Side-chain replacements in a nanobody designed against carboxymuconolactone decarboxylase

Target, a carboxymuconolactone decarboxylase sequence from Bacillota: MAITDFSKEYHESMFPGYESKFLETDPEFIEFFYNFAFDEVVKQDNLDDHTRMIAIIATLIGCRGIDEFKAIVPAALNFGVTPVEVKEIVYQSVVYLGIGRVFPFLKIYNFICNICIC

Starting nanobody, numbered sequentially along the chain: EVQLVESGGGLVQAGGFLRLSCELRGSDFSNYFMAWFRQAPGKEREFVAGMLYIGPYSEFVKGRFTISRDNAKSTVYLQMSSLKPEDTAIYFCARAKTMFGYKRPSRYDYWGRGTQVTVSS

Here is the predicted structure of the unmutated complex.
Amino acid sequence: MAITDFSKEYHESMFPGYESKFLETDPEFIEFFYNFAFDEVVKQDNLDDHTRMIAIIATLIGCRGIDEFKAIVPAALNFGVTPVEVKEIVYQSVVYLGIGRVFPFLKIYNFICNICIC
Amino acid sequence: EVQLVESGGGLVQAGGFLRLSCELRGSDFSNYFMAWFRQAPGKEREFVAGMLYIGPYSEFVKGRFTISRDNAKSTVYLQMSSLKPEDTAIYFCARAKTMFGYKRPSRYDYWGRGTQVTVSS
């Protein structure tokens, strides 16, 4: 069983040049996760990439996935989510999660915007 | 009619620099992934760099080339430095909706005619 070509391409498009260190320690897990997350779920095709990225961002804020948020926001921007949309998602999350939980995500977002000089 | 117009190519000595420009005419620019490809004689067209907001770079140009864009001018740029004879190619500008499949030329819906870059030793 191998990571599918579609999964590799979708993952490479989200995270250019990244190779998970878990490929060395947990290759079966990475194979399952990549093929599910970047092939099977994506190919359901009832959410376009824009909507999918918005949903992922909101989920990560909700589960306190700060490191994953750092990685996903650049991907979302390149898949068509706008900087204004990301900020509005962060703001909207305060209503349901509270400012104390959301404030670290606003700080990370502002940092990402400051370093997007590519 | 949608058009991509490259400029800034030319002859330069090794170690030199060039700045390529590509203007998108006849279409909205701000929400599109813009990319540079290159094609050397006898070789396939290959990805160089691209961006919507943050850009991937090919391995062979890392640290030497910088992509940027000016949405007000509907223009994407490729700042090329530390140029090598191996960088000699026709450089093409291309547009796609998103970064998905960014290395594949077939993902791009519009292409420029290209601009020649020649790096002499």

All structures and binding effects described here are computed predictions, not laboratory measurements.

(1) L52G/Y53V/F100Y alters the starting design, which is the first template for comparison. In CDR2, L52 and Y53 form backbone hydrogen bonds with target N78, and the Y53 ring lies against target L77 and P83. In CDR3, F100 sits among target F6, E9, Y10 and F79. The combination is predicted to be harmful. G52 only grazes N78, V53 loses P83, and Y100 loses F6 and E9. Reduced packing is a likely cause, although no single replacement can be blamed.

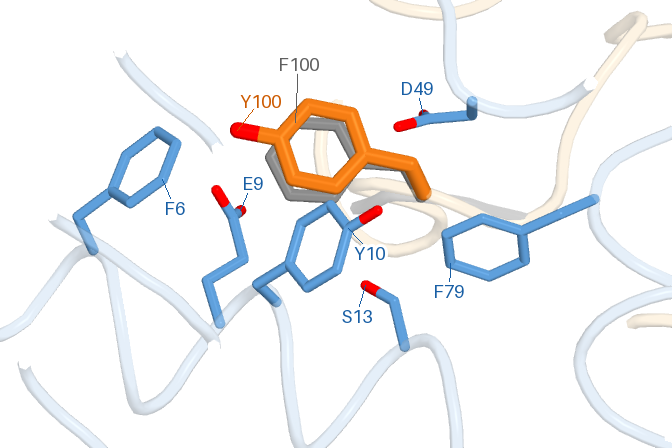
F100Y near target F6, E9, Y10 and F79, with the old side chain gray, the new one orange and target residues blue, as in all close-ups. These views use one predicted model apiece and draw its polar contacts as dashes; a bond that most other predictions lack is treated as absent in the text.

(2) R104K changes the CDR3 residue that forms a salt bridge with target E9. The predicted effect is neutral, and the template stays. Lysine keeps the bridge, suggesting that either positive side chain can serve, although the backbone hydrogen bonds from binder Y53 and I54 to target N78 are lost.

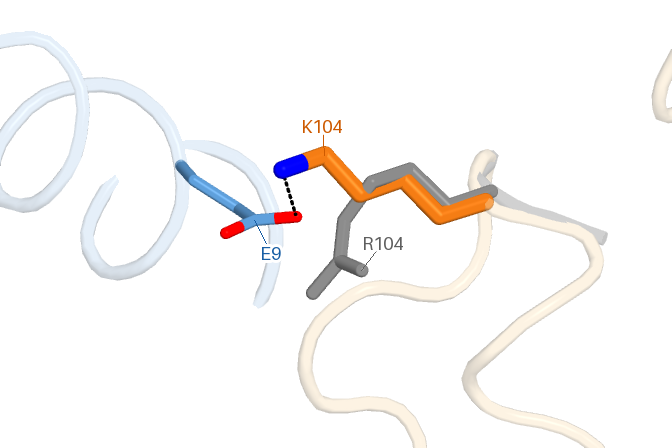
R104K beside target E9.

(3) M34V/K97E/R104K pairs the same replacement opposite target E9 with changes at M34 in CDR1 and K97 in CDR3, neither of which consistently touches the target. This variant is expected to hurt binding. K104 keeps the salt bridge, while V34 and E97 remain out of contact. Since R104K alone is neutral, the other replacements may disturb loop support or charge balance, but the contacts offer no explanation.

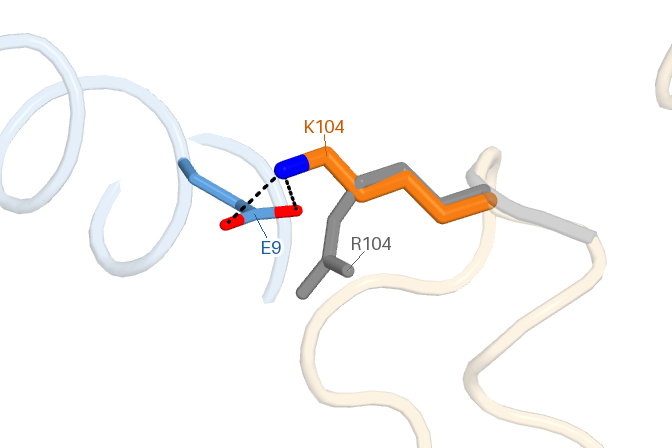
R104K and target E9 in the M34V/K97E/R104K variant.

(4) T98L replaces a small polar CDR3 residue resting against target F79. It is predicted to be very harmful, and the nanobody can no longer be placed reliably on the target. Leucine might seem a natural partner for an aromatic ring, but this site may lack room for it or need a polar group.

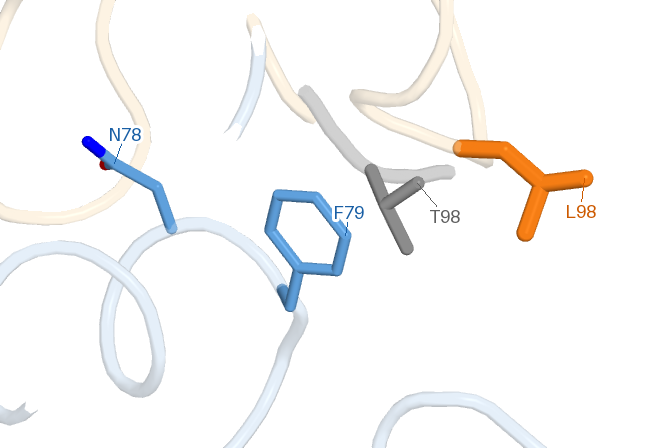
T98L near target N78 and F79.

(5) Y53I removes the CDR2 ring that covers target L77 and P83, at a position whose backbone bonds to target N78. Binding is expected to suffer greatly. No dependable binding mode emerges, perhaps because a branched aliphatic group cannot reproduce the broad ring surface. The contacts do not explain why variant 1, with valine here, fares less badly.

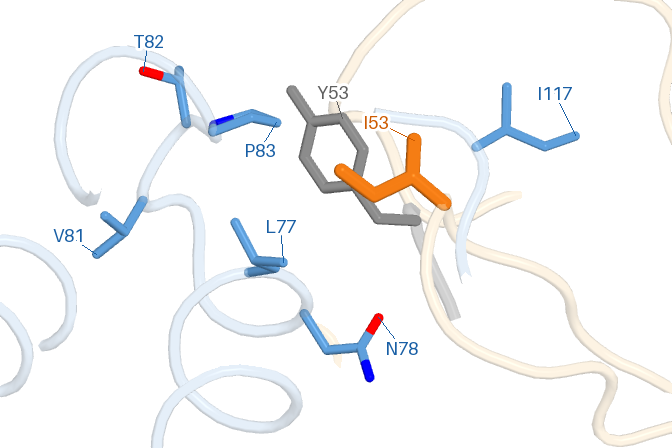
Y53I among target L77, N78, T82 and P83.

(6) L52W/Y53D/I54R rewrites the CDR2 stretch whose backbone holds target N78. Besides the Y53 contacts with target L77 and P83, this stretch sets I54 against target P74 and C116. The set is predicted to be severely harmful and leaves the binding geometry uncertain. Added bulk and charged groups on a largely nonpolar patch are plausible causes, though their effects cannot be separated.

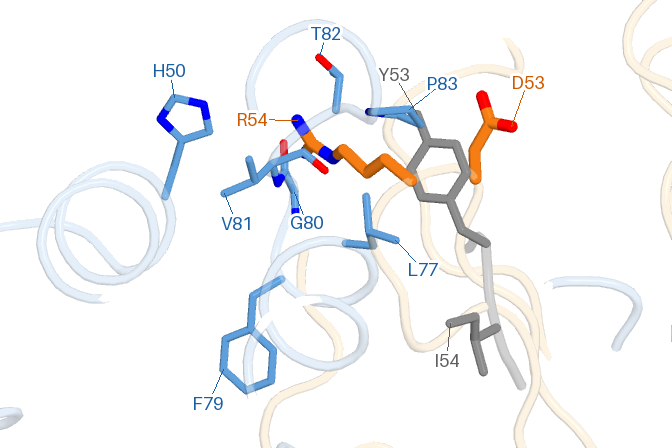
Y53D and I54R near target L77, T82 and P83, with the variant overlaid on the template's pose.

(7) M99A shortens a CDR3 residue that touches target S13, P16, N78 and F79 and shares a backbone-to-backbone hydrogen bond with N78. The replacement is expected to help, and this variant becomes the template. A99 keeps that bond and the contacts with N78 and F79. Binder Y57 now meets target P16 and hydrogen-bonds to N78 and the S13 backbone, while L52 loses its bond to N78 and P56 leaves P16. Methionine may have been crowding a space that the tyrosine can use.

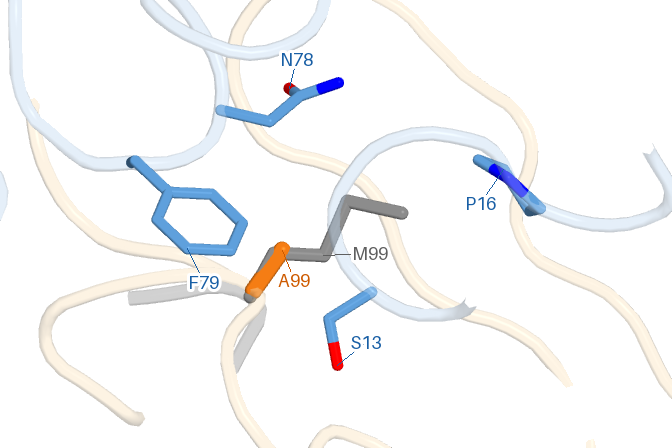
M99A with target S13, P16, N78 and F79.

(8) Y57E replaces that CDR2 tyrosine, which lies against target S13, P16 and N78 and bonds to S13 and N78. The change is predicted to be harmful. E57 makes no lasting contact, although binder L52 and P56 recover their earlier interactions. Glutamate lacks the ring's reach and surface, and it may also be unwelcome near the acidic target E12.

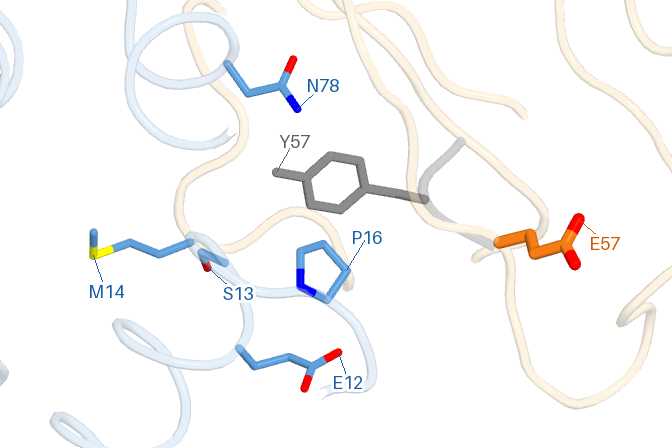
Y57E near target E12, S13, P16 and N78.

(9) A99T/F100L/Y102S alters the core of the CDR3 contact. A99 meets target N78 and F79, F100 occupies the aromatic patch of target F6, Y10 and F79, and Y102 lies along target E12 and S13, hydrogen-bonding to E12. Together the replacements are expected to hurt badly. The complex has no well-defined arrangement, possibly because aromatic surface is removed while position 99 grows.

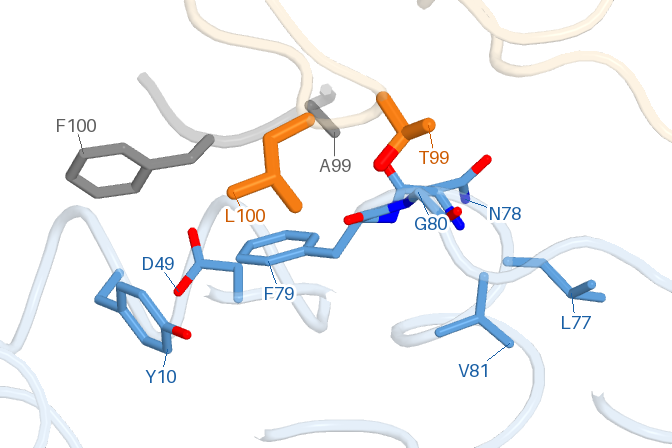
F100L and A99T near target Y10, N78 and F79, with the variant superimposed on the template's pose.

(10) N31R lengthens a CDR1 residue that only brushes target T82. It is predicted to be harmless but brings no clear gain, so the template is unchanged. R31 finds no stable partner, consistent with a position at the rim of the interface.

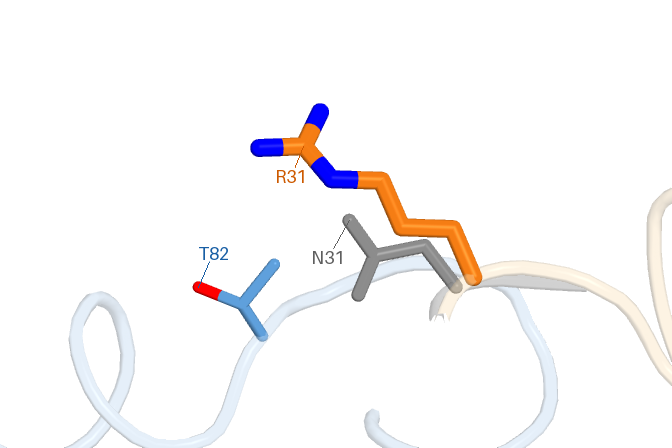
N31R near target T82.

(11) T98N exchanges the threonine against target F79 for another small polar residue. Little change in binding is expected, and the template is retained. N98 still touches F79, and a hydrogen bond to target N78 returns at binder L52 as one disappears at Y57. The contrast with leucine, which is similar in size, suggests that polarity matters here.

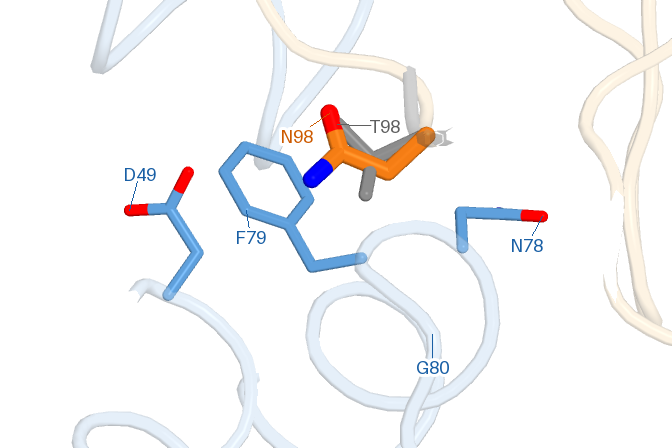
T98N with target D49, N78, F79 and G80.

(12) A99Y/F100Y/G101N enlarges consecutive CDR3 residues. A99 bonds to the backbone of target N78, F100 contacts target F6, E9, Y10 and F79, and the G101 backbone bonds to target S13. A large loss of binding is predicted, with no credible placement of the nanobody. A loop lying this close to the target probably cannot absorb so much bulk, though the individual contributions are unknown.

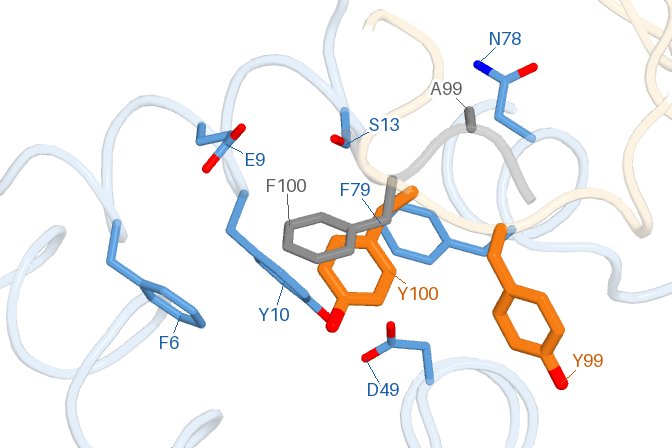
F100Y and A99Y near target F6, Y10, S13, N78 and F79.

(13) G55A/T98N/R104K changes a CDR2 glycine without regular target contact, the threonine beside target F79 and the arginine paired with target E9. The set is expected neither to help nor to hurt and is not carried forward. A55 stays out of contact, K104 keeps the salt bridge, and N98 adds a hydrogen bond to target D49. Gains at target P16 and N78 may be offset by binder M51 losing target I117 and Y53 losing both T82 and I117.

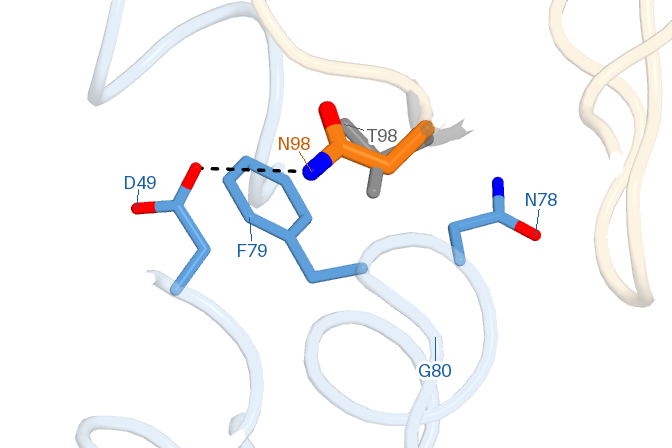
T98N near target D49 and F79 in the G55A/T98N/R104K variant.

(14) T98K/A99V/F100H replaces the CDR3 residues that all touch target F79, with A99 also bonding to the target N78 backbone. The prediction is that this is strongly harmful. K98 loses contact, V99 lacks the backbone bond, and H100 hydrogen-bonds to target E9 but leaves F79. The new polar interaction seems a poor trade for a loosened hold on N78 and F79.

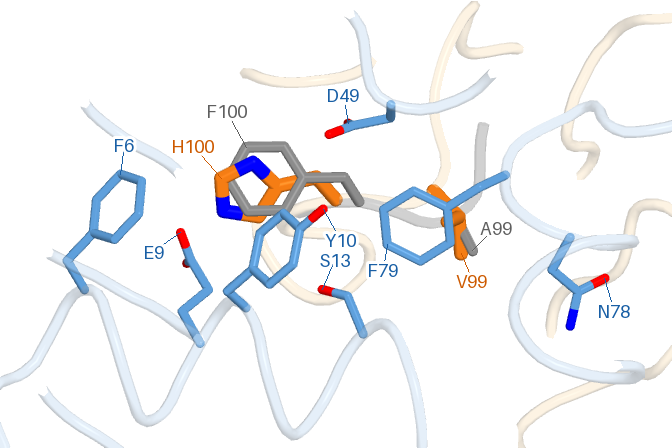
F100H and A99V with target F6, E9, Y10, N78 and F79.

(15) A99V alone enlarges the alanine against target N78 and F79. It is expected to hurt. V99 keeps both contacts and the backbone bond and also reaches target S13, so no lost interaction accounts for the result. Methionine likewise reaches S13 and is less favorable than alanine, suggesting a tight site where extra contact amounts to crowding.

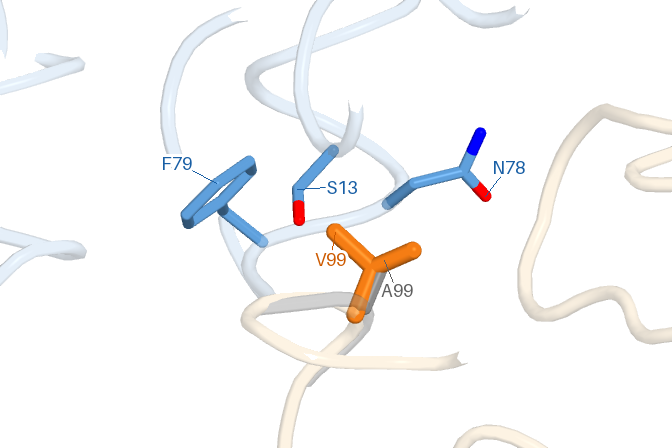
A99V beside target S13, N78 and F79.

(16) N31R/P56V/T98N changes the asparagine grazing target T82, a CDR2 proline with no persistent contact in this template, and the threonine against target F79. The combination is predicted to be helpful and becomes the template. R31 remains marginal, V56 meets target P16, and N98 bonds to target D49 while keeping F79. Binder L52 and I54 gain interactions with target N78, and Y102 reaches P16. In exchange, Y57 loses P16 and its bond to S13, and Y53 loses a backbone bond to target I117. N31R and T98N are each neutral alone, which points to P56V or a joint effect, but P56V is never tested separately.

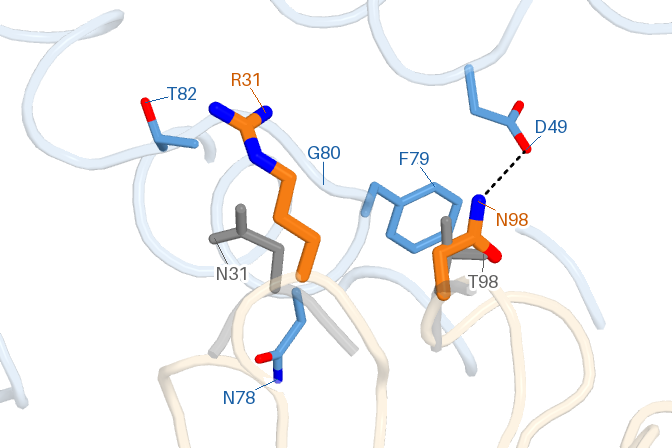
T98N and N31R with target D49, F79 and T82.

(17) R31G removes the CDR1 side chain that skims target T82. No appreciable effect is predicted, and the template keeps R31. Glycine makes no sustained contact, so the side chain here appears to contribute little.

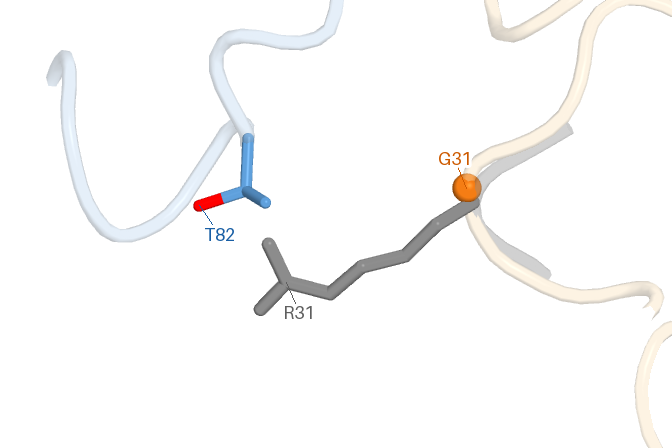
R31G near target T82.

(18) Y53N/A99E/Y102R alters both contacting loops. Y53 covers target L77, T82 and P83, A99 adjoins target N78 and F79, and Y102 spans target E12, S13 and P16. The variant is expected to hurt severely and yields no trustworthy model of the complex. Arginine could in principle pair with E12, but the loss of both rings and a charge in the tight site at position 99 probably outweigh any benefit.

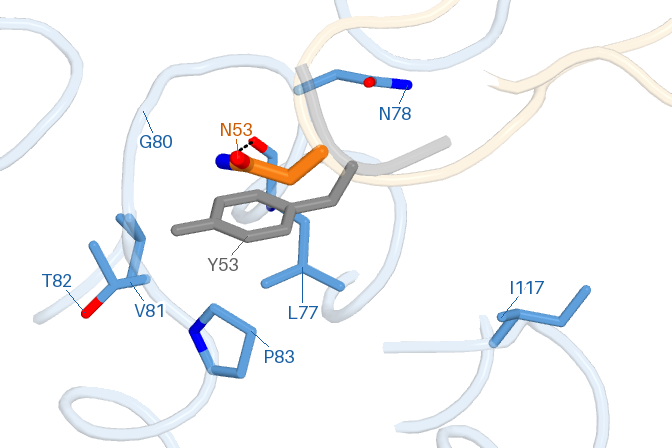
Y53N near target L77, N78, T82 and P83.

The best design is variant 16, which carries N31R/P56V/T98N/M99A. It has a confidently modelled interface and is predicted to bind far better than the starting nanobody.

Final nanobody: EVQLVESGGGLVQAGGFLRLSCELRGSDFSRYFMAWFRQAPGKEREFVAGMLYIGVYSEFVKGRFTISRDNAKSTVYLQMSSLKPEDTAIYFCARAKNAFGYKRPSRYDYWGRGTQVTVSS

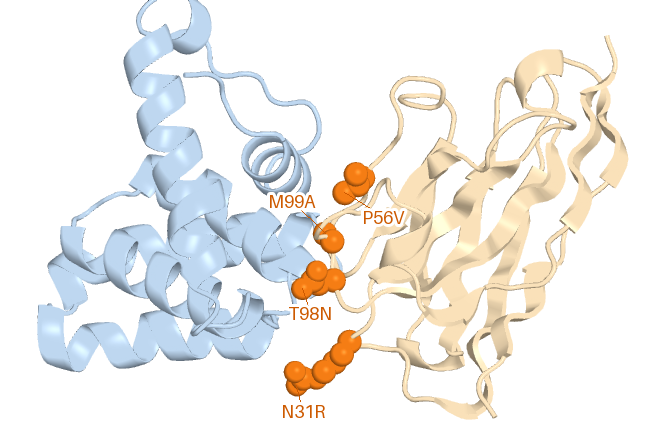
The final complex, with the target pale blue, the nanobody pale orange and side chains that differ from the start shown as orange spheres.

The predictions favor a binder that holds target N78 through backbone hydrogen bonds from positions 52 to 54 and 99, with nonpolar packing on either side. In CDR2, they favor the Y53 ring over target L77, T82 and P83, and hydrophobic L52 and I54, the latter reaching target P74 and C116. Valine at 56 suits target P16, although its own contribution is unresolved. Tyrosine is preferred to glutamate at 57, even though it is not among the final design's main contacts.

In CDR3, the predictions favor a small polar residue at 98, beside target D49 and F79, and alanine over methionine or valine at 99. The best design retains F100 in the patch of target F6, Y10 and F79, G101 against target S13, and Y102 along target E12, S13 and P16, though these positions are varied only in combinations. Target E9 accepts arginine or lysine at 104, and position 31 is permissive. The changes to avoid, as modelled, are bulk at 99, leucine at 98, loss of the ring at 53, and sets of replacements that strip aromatic surface or bring charge into the closely packed center.